# Nanobody substitutions against cingulin

The target is cingulin from Lactococcus chungangensis.

Target sequence: MVNRDKSADERFQYNVKIQHHEQQMDEFSHDFCRYLEQLSRTRDTLRRNFESEMSLREESRDRNAKYDSALEETQYHFRQRLRLFDEQLETGEHLRHKAMHQLDDEREQLLKERNSLPWE

Starting nanobody, numbered sequentially along the chain: EVQLVESGGGLVQAGGSLRLSCAASGSISSALVMGWYRQAPGKQRVVVASIFSSGSTDYSNSVKGRFTISRDNAKNTVYLQMNSLKPEDTAVYYCWLFTRSFNNYWGQGTQVTVSS

None of these binders has been made or tested, and all structures and binding effects are predictions.

## Phe102Met

The binder's Phe102, in CDR3, rests against the target's Phe28, Asp31, Phe32 and Tyr35. Following Phe102Met, the binder is predicted to bind less tightly than the starting design, which remains the incumbent. The mutant cannot be placed reliably on the target. Methionine is hydrophobic too, but this largely aromatic patch probably suits a flat ring better than a flexible chain.

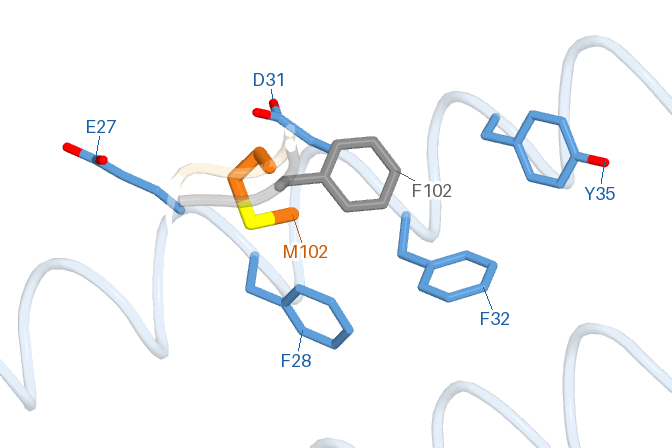
Phe102Met beside the target's Phe28, Asp31, Phe32 and Tyr35, with the old side chain gray, the new one orange and target residues blue. Each close-up shows one of several predicted models, with close polar atoms joined by dashes; the text counts only contacts that most of the models share.

## Leu32Gly and Ser101Lys

Leu32 in CDR1 sits among the target's Phe28, Ala99, Gln102 and Leu103, while Ser101 in CDR3 hydrogen-bonds to the target's Gln24. With Leu32Gly and Ser101Lys present, the binder's hold is expected to loosen greatly. No dependable binding position emerges. Glycine would leave a hydrophobic space empty and lysine adds length and charge, but their effects cannot be separated.

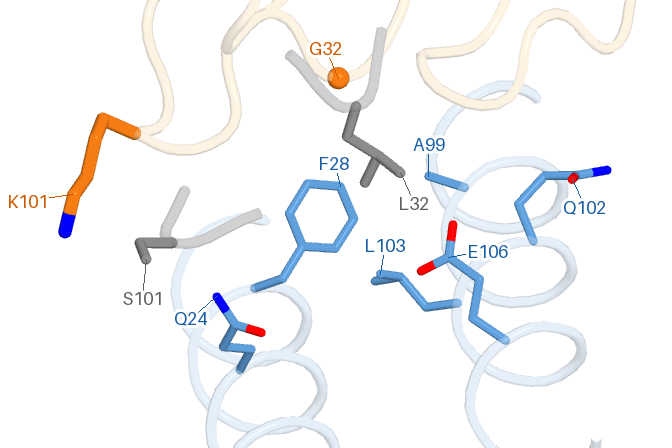
Leu32Gly and Ser101Lys near the target's Gln24, Phe28, Ala99, Gln102 and Leu103.

## Arg100Leu

Arg100 in CDR3 lies against the target's Leu103 and forms a salt bridge with its Glu106. It would seem that Arg100Leu leaves predicted affinity far lower. The mutant's placement is uncertain. Leucine could offer hydrophobic contact but cannot pair with a carboxylate, so the missing salt bridge is a likely cause.

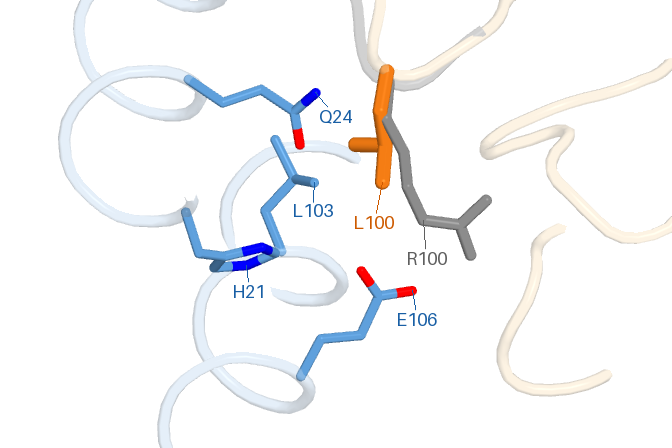
Arg100Leu laid onto the incumbent's pose, near the target's Gln24, Leu103 and Glu106.

## Phe52Trp and Thr57Lys

In CDR2, Phe52 contacts the target's Leu95, Lys98 and Ala99, and Thr57 only grazes Lys98. The computed outcome of Phe52Trp with Thr57Lys is a large improvement, and this mutant becomes the incumbent.

Trp52 keeps the old contacts and also reaches the target's Gln102, while Lys57 has no persistent partner. The binder's Ser53 gains a hydrogen bond to the target's Glu106. Meanwhile, the binder's Val47 leaves the target's Thr91, and the hydrogen bonds from its Ser56 to Lys98 and its Asp58 to His94 disappear. The larger indole ring plausibly covers more of the target helix, though neither substitution is tried alone.

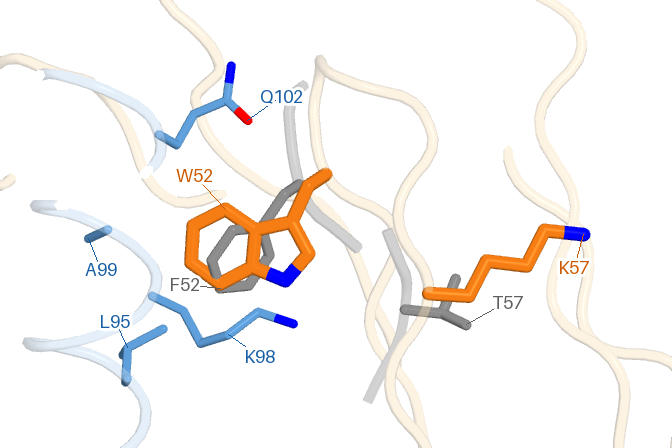
Phe52Trp and Thr57Lys with the target's Leu95, Lys98, Ala99 and Gln102.

## Asp58Asn

Asp58 in CDR2 forms a salt bridge with the target's Lys98. Following Asp58Asn, the binder is predicted to bind far less tightly than the incumbent. The model finds no convincing arrangement for the complex. Asparagine has nearly the same shape as aspartate, which suggests that the negative charge is what matters here.

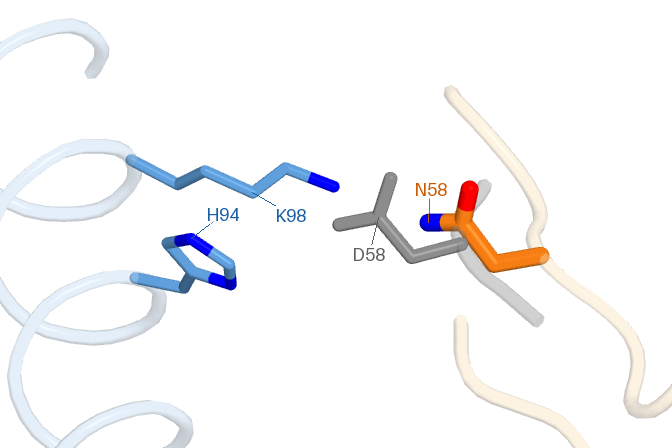
Asp58Asn beside the target's His94 and Lys98.

## Leu32Gln and Phe102Ser

The binder's Leu32 and Phe102 both touch the target's Phe28, with Leu32 extending to Leu103 and Phe102 to Tyr35. Provided Leu32Gln and Phe102Ser are present, the modelled hold loosens sharply. The new contacts cannot be assigned with confidence. Both substitutions put polar groups against a mostly hydrophobic surface, and either could be responsible.

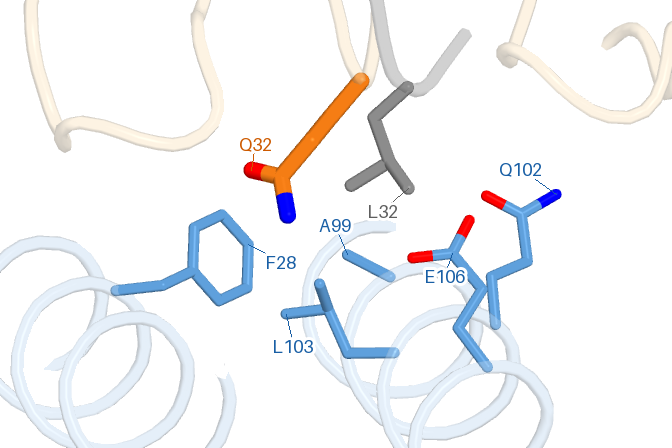
Leu32Gln with the target's Phe28, Ala99, Gln102 and Leu103.

## Leu32Gly and Ser101Thr

In the incumbent, Leu32 keeps its place between the target's Phe28 and Leu103, and Ser101 only brushes the target's Gln24. Leu32Gly with Ser101Thr appears to leave predicted affinity much lower. Again the binder has no reliable placement. Threonine is a mild change at a marginal contact, so suspicion falls on the glycine, although it is never isolated.

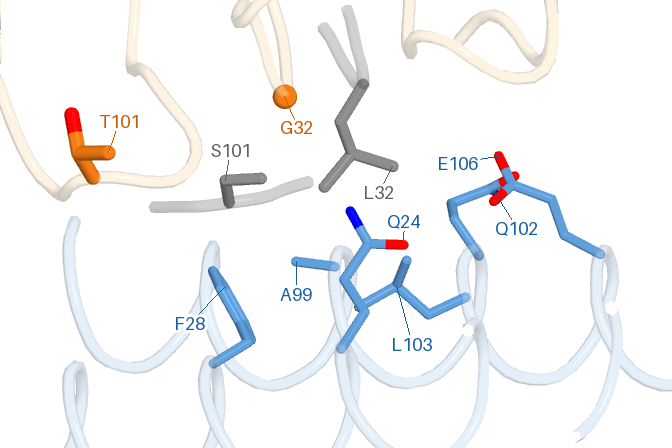
Leu32Gly and Ser101Thr near the target's Gln24, Phe28, Ala99 and Leu103.

## Leu32Met

Here only the binder's Leu32 changes, at its site against the target's Phe28, Ala99, Gln102 and Leu103. The predicted outcome of Leu32Met is a large loss. How the mutant would dock is unclear. Methionine is similar in size and also nonpolar, so the site probably depends on leucine's branched shape as well as its hydrophobicity.

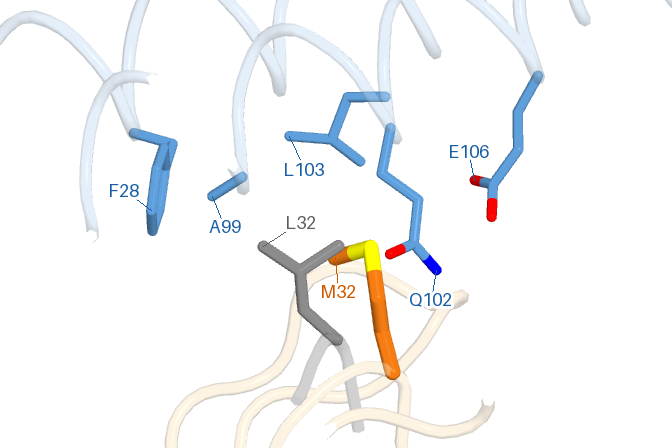
Leu32Met among the target's Phe28, Ala99, Gln102 and Leu103.

## Arg100His

The incumbent's Arg100 lies along the target's Gln24 and Leu103 and pairs with Glu106. Following Arg100His, binding is expected to be much weaker. No trustworthy pose results. Histidine is shorter and mostly uncharged at neutral pH, so, like leucine, it probably cannot sustain the salt bridge.

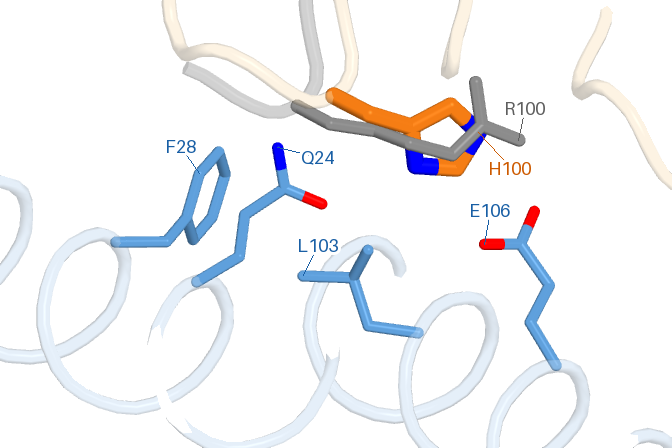
Arg100His laid onto the incumbent's pose, near the target's Gln24, Leu103 and Glu106.

## Ser54Tyr and Arg100Met

Ser54 in CDR2 hydrogen-bonds to the target's Gln102, and Arg100 supplies the salt bridge to Glu106. With Ser54Tyr and Arg100Met present, the predicted hold loosens greatly. The mutant's position on the target is unresolved. Losing arginine's charge could be enough, given the earlier Arg100 mutants, so this says little about tyrosine at position 54.

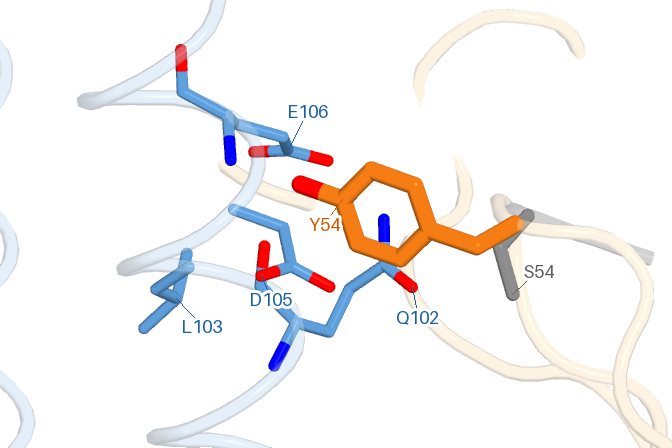
Ser54Tyr laid onto the incumbent's pose, near the target's Gln102, Asp105 and Glu106.

## Leu32Tyr

The binder's Leu32 occupies the space bordered by the target's Phe28, Ala99, Gln102 and Leu103. It would seem that Leu32Tyr leaves computed affinity far lower. The complex cannot be modelled with confidence. A rigid ring with a hydroxyl may fit poorly in a space that suits a compact, branched side chain.

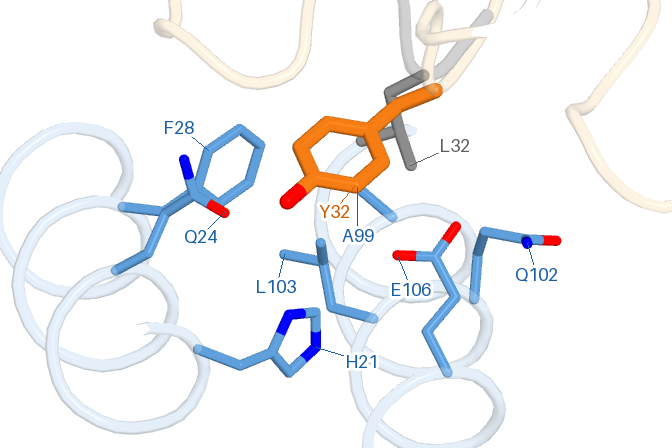
Leu32Tyr laid onto the incumbent's pose, near the target's Phe28, Ala99, Gln102 and Leu103.

## Phe98Leu

The incumbent's Phe98, in CDR3, contacts the target's Phe28, Phe32 and Leu95. The modelled outcome of Phe98Leu is an improvement, and the mutant becomes the incumbent. Of those partners, Leu98 retains only Phe28, so the contacts do not explain the gain. A smaller hydrophobic side chain may let the neighboring residues settle more comfortably.

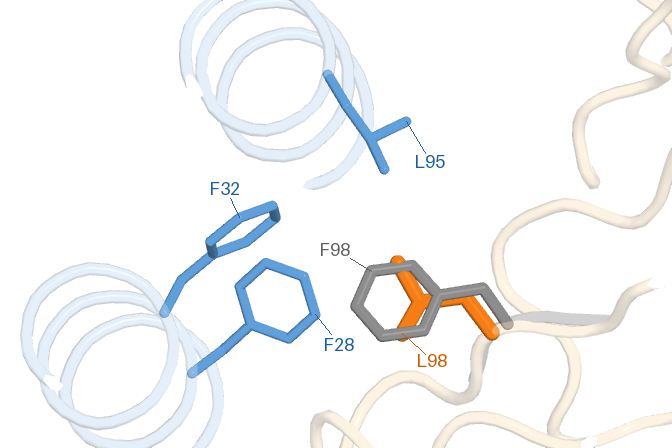
Phe98Leu with the target's Phe28, Phe32 and Leu95.

## Leu32Phe and Phe102Met

The binder's Leu32 touches the target's Phe28, Ala99, Gln102 and Leu103, and its Phe102 touches Phe28, Asp31, Phe32 and Tyr35. Following Leu32Phe and Phe102Met, the binder is predicted to bind far less tightly than the incumbent.

The new phenylalanine keeps leucine's partners, but Met102 loses Asp31 and Tyr35. The binder's Ser53 also loses its hydrogen bond to the target's Gln102, its Leu98 leaves Phe28, and its Arg100 leaves Gln24. Bulk at position 32 may displace the loops, but Phe102Met was already unfavorable alone, so the blame cannot be apportioned.

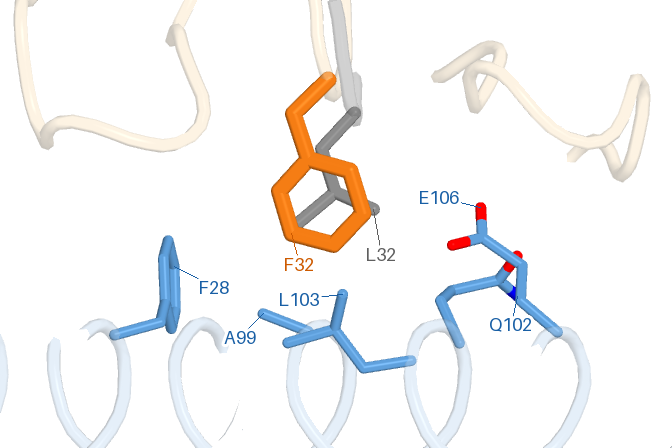
Leu32Phe among the target's Phe28, Ala99, Gln102 and Leu103.

## Asn104Gln

Asn104 in CDR3 makes no lasting contact with the target. Provided Asn104Gln is present, the predicted hold stays about the same, and the incumbent is kept. The longer glutamine just skims the target's Tyr35, probably too lightly to matter.

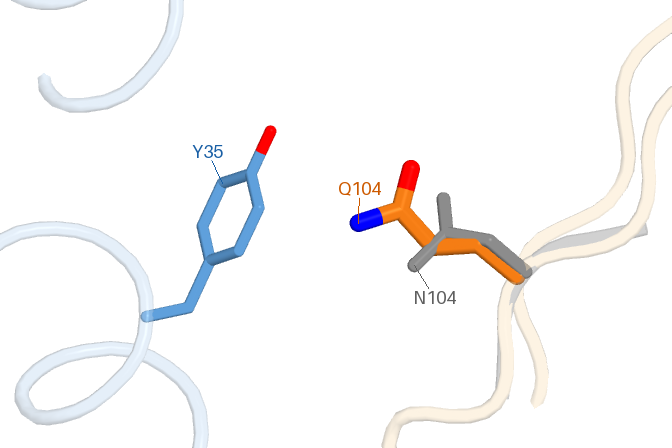
Asn104Gln near the target's Tyr35.

## Ser54Leu

The binder's Ser54 hydrogen-bonds to the target's Gln102. Ser54Leu appears to leave predicted affinity higher, and this mutant becomes the incumbent. Leu54 gives up the hydrogen bond but lies against Gln102, Asp105 and Glu106. These polar residues have nonpolar stems, and covering them plausibly outweighs the lost bond.

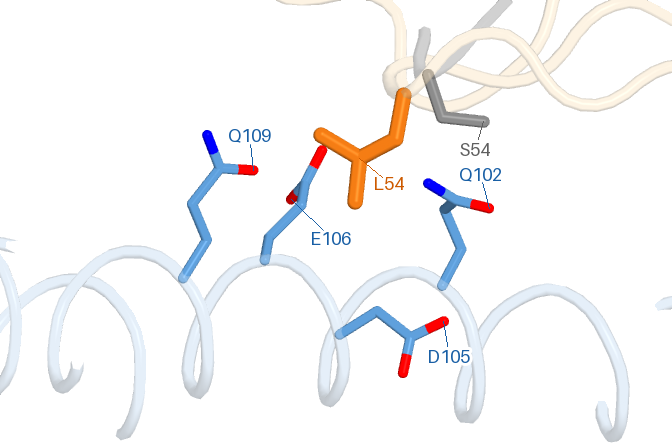
Ser54Leu with the target's Gln102, Asp105 and Glu106.

## Leu54Val

The incumbent's Leu54 spans the target's Gln102, Asp105 and Glu106. The computed outcome of Leu54Val is a loss, so leucine stays. Val54 touches only Gln102, suggesting that this position needs reach as well as hydrophobicity.

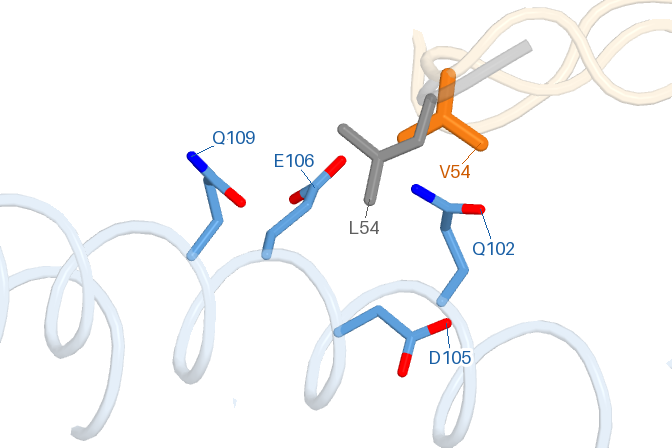
Leu54Val with the target's Gln102, Asp105 and Glu106.

## What the target favors

The best design carries Phe52Trp, Ser54Leu, Thr57Lys and Phe98Leu. It is predicted to bind far better than the starting nanobody, with a confidently modelled interface.

Final sequence: EVQLVESGGGLVQAGGSLRLSCAASGSISSALVMGWYRQAPGKQRVVVASIWSLGSKDYSNSVKGRFTISRDNAKNTVYLQMNSLKPEDTAVYYCWLLTRSFNNYWGQGTQVTVSS

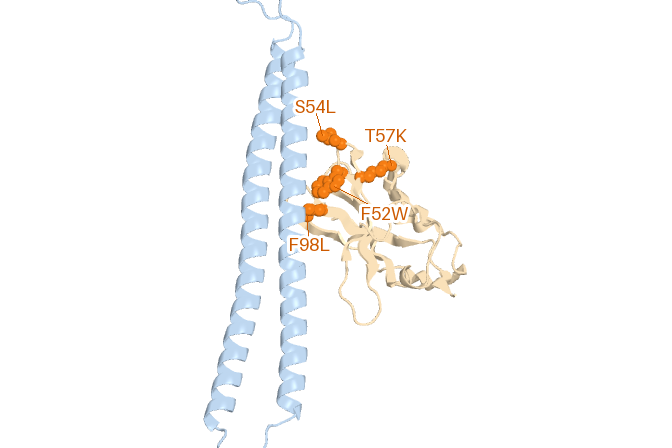
The whole final complex, with the target pale blue, the binder pale orange and side chains that differ from the start as orange spheres.

The predictions favor a hydrophobic center with closely matched shapes. The binder's Leu32 fits between the target's Phe28, Ala99 and Leu103, and its Phe102 meets the aromatic patch of Phe28, Phe32 and Tyr35. At binder position 98, leucine is preferred to phenylalanine. They also favor keeping the salt bridges from the binder's Arg100 to the target's Glu106 and from its Asp58 to Lys98.

In CDR2, the predictions favor Trp52 along the target helix from Leu95 to Gln102, though it is assessed only together with Lys57. Leu54 is long enough to reach the target's Asp105 and Glu106. The binder's Ser53, Trp96 and Gln44 also make contact but are never varied, and its position 104 appears to matter little.

The changes to avoid are neutralizing the binder's Asp58 or Arg100, removing its ring at 102, shortening Leu54 to valine, and replacing Leu32, where even methionine brings a large predicted loss.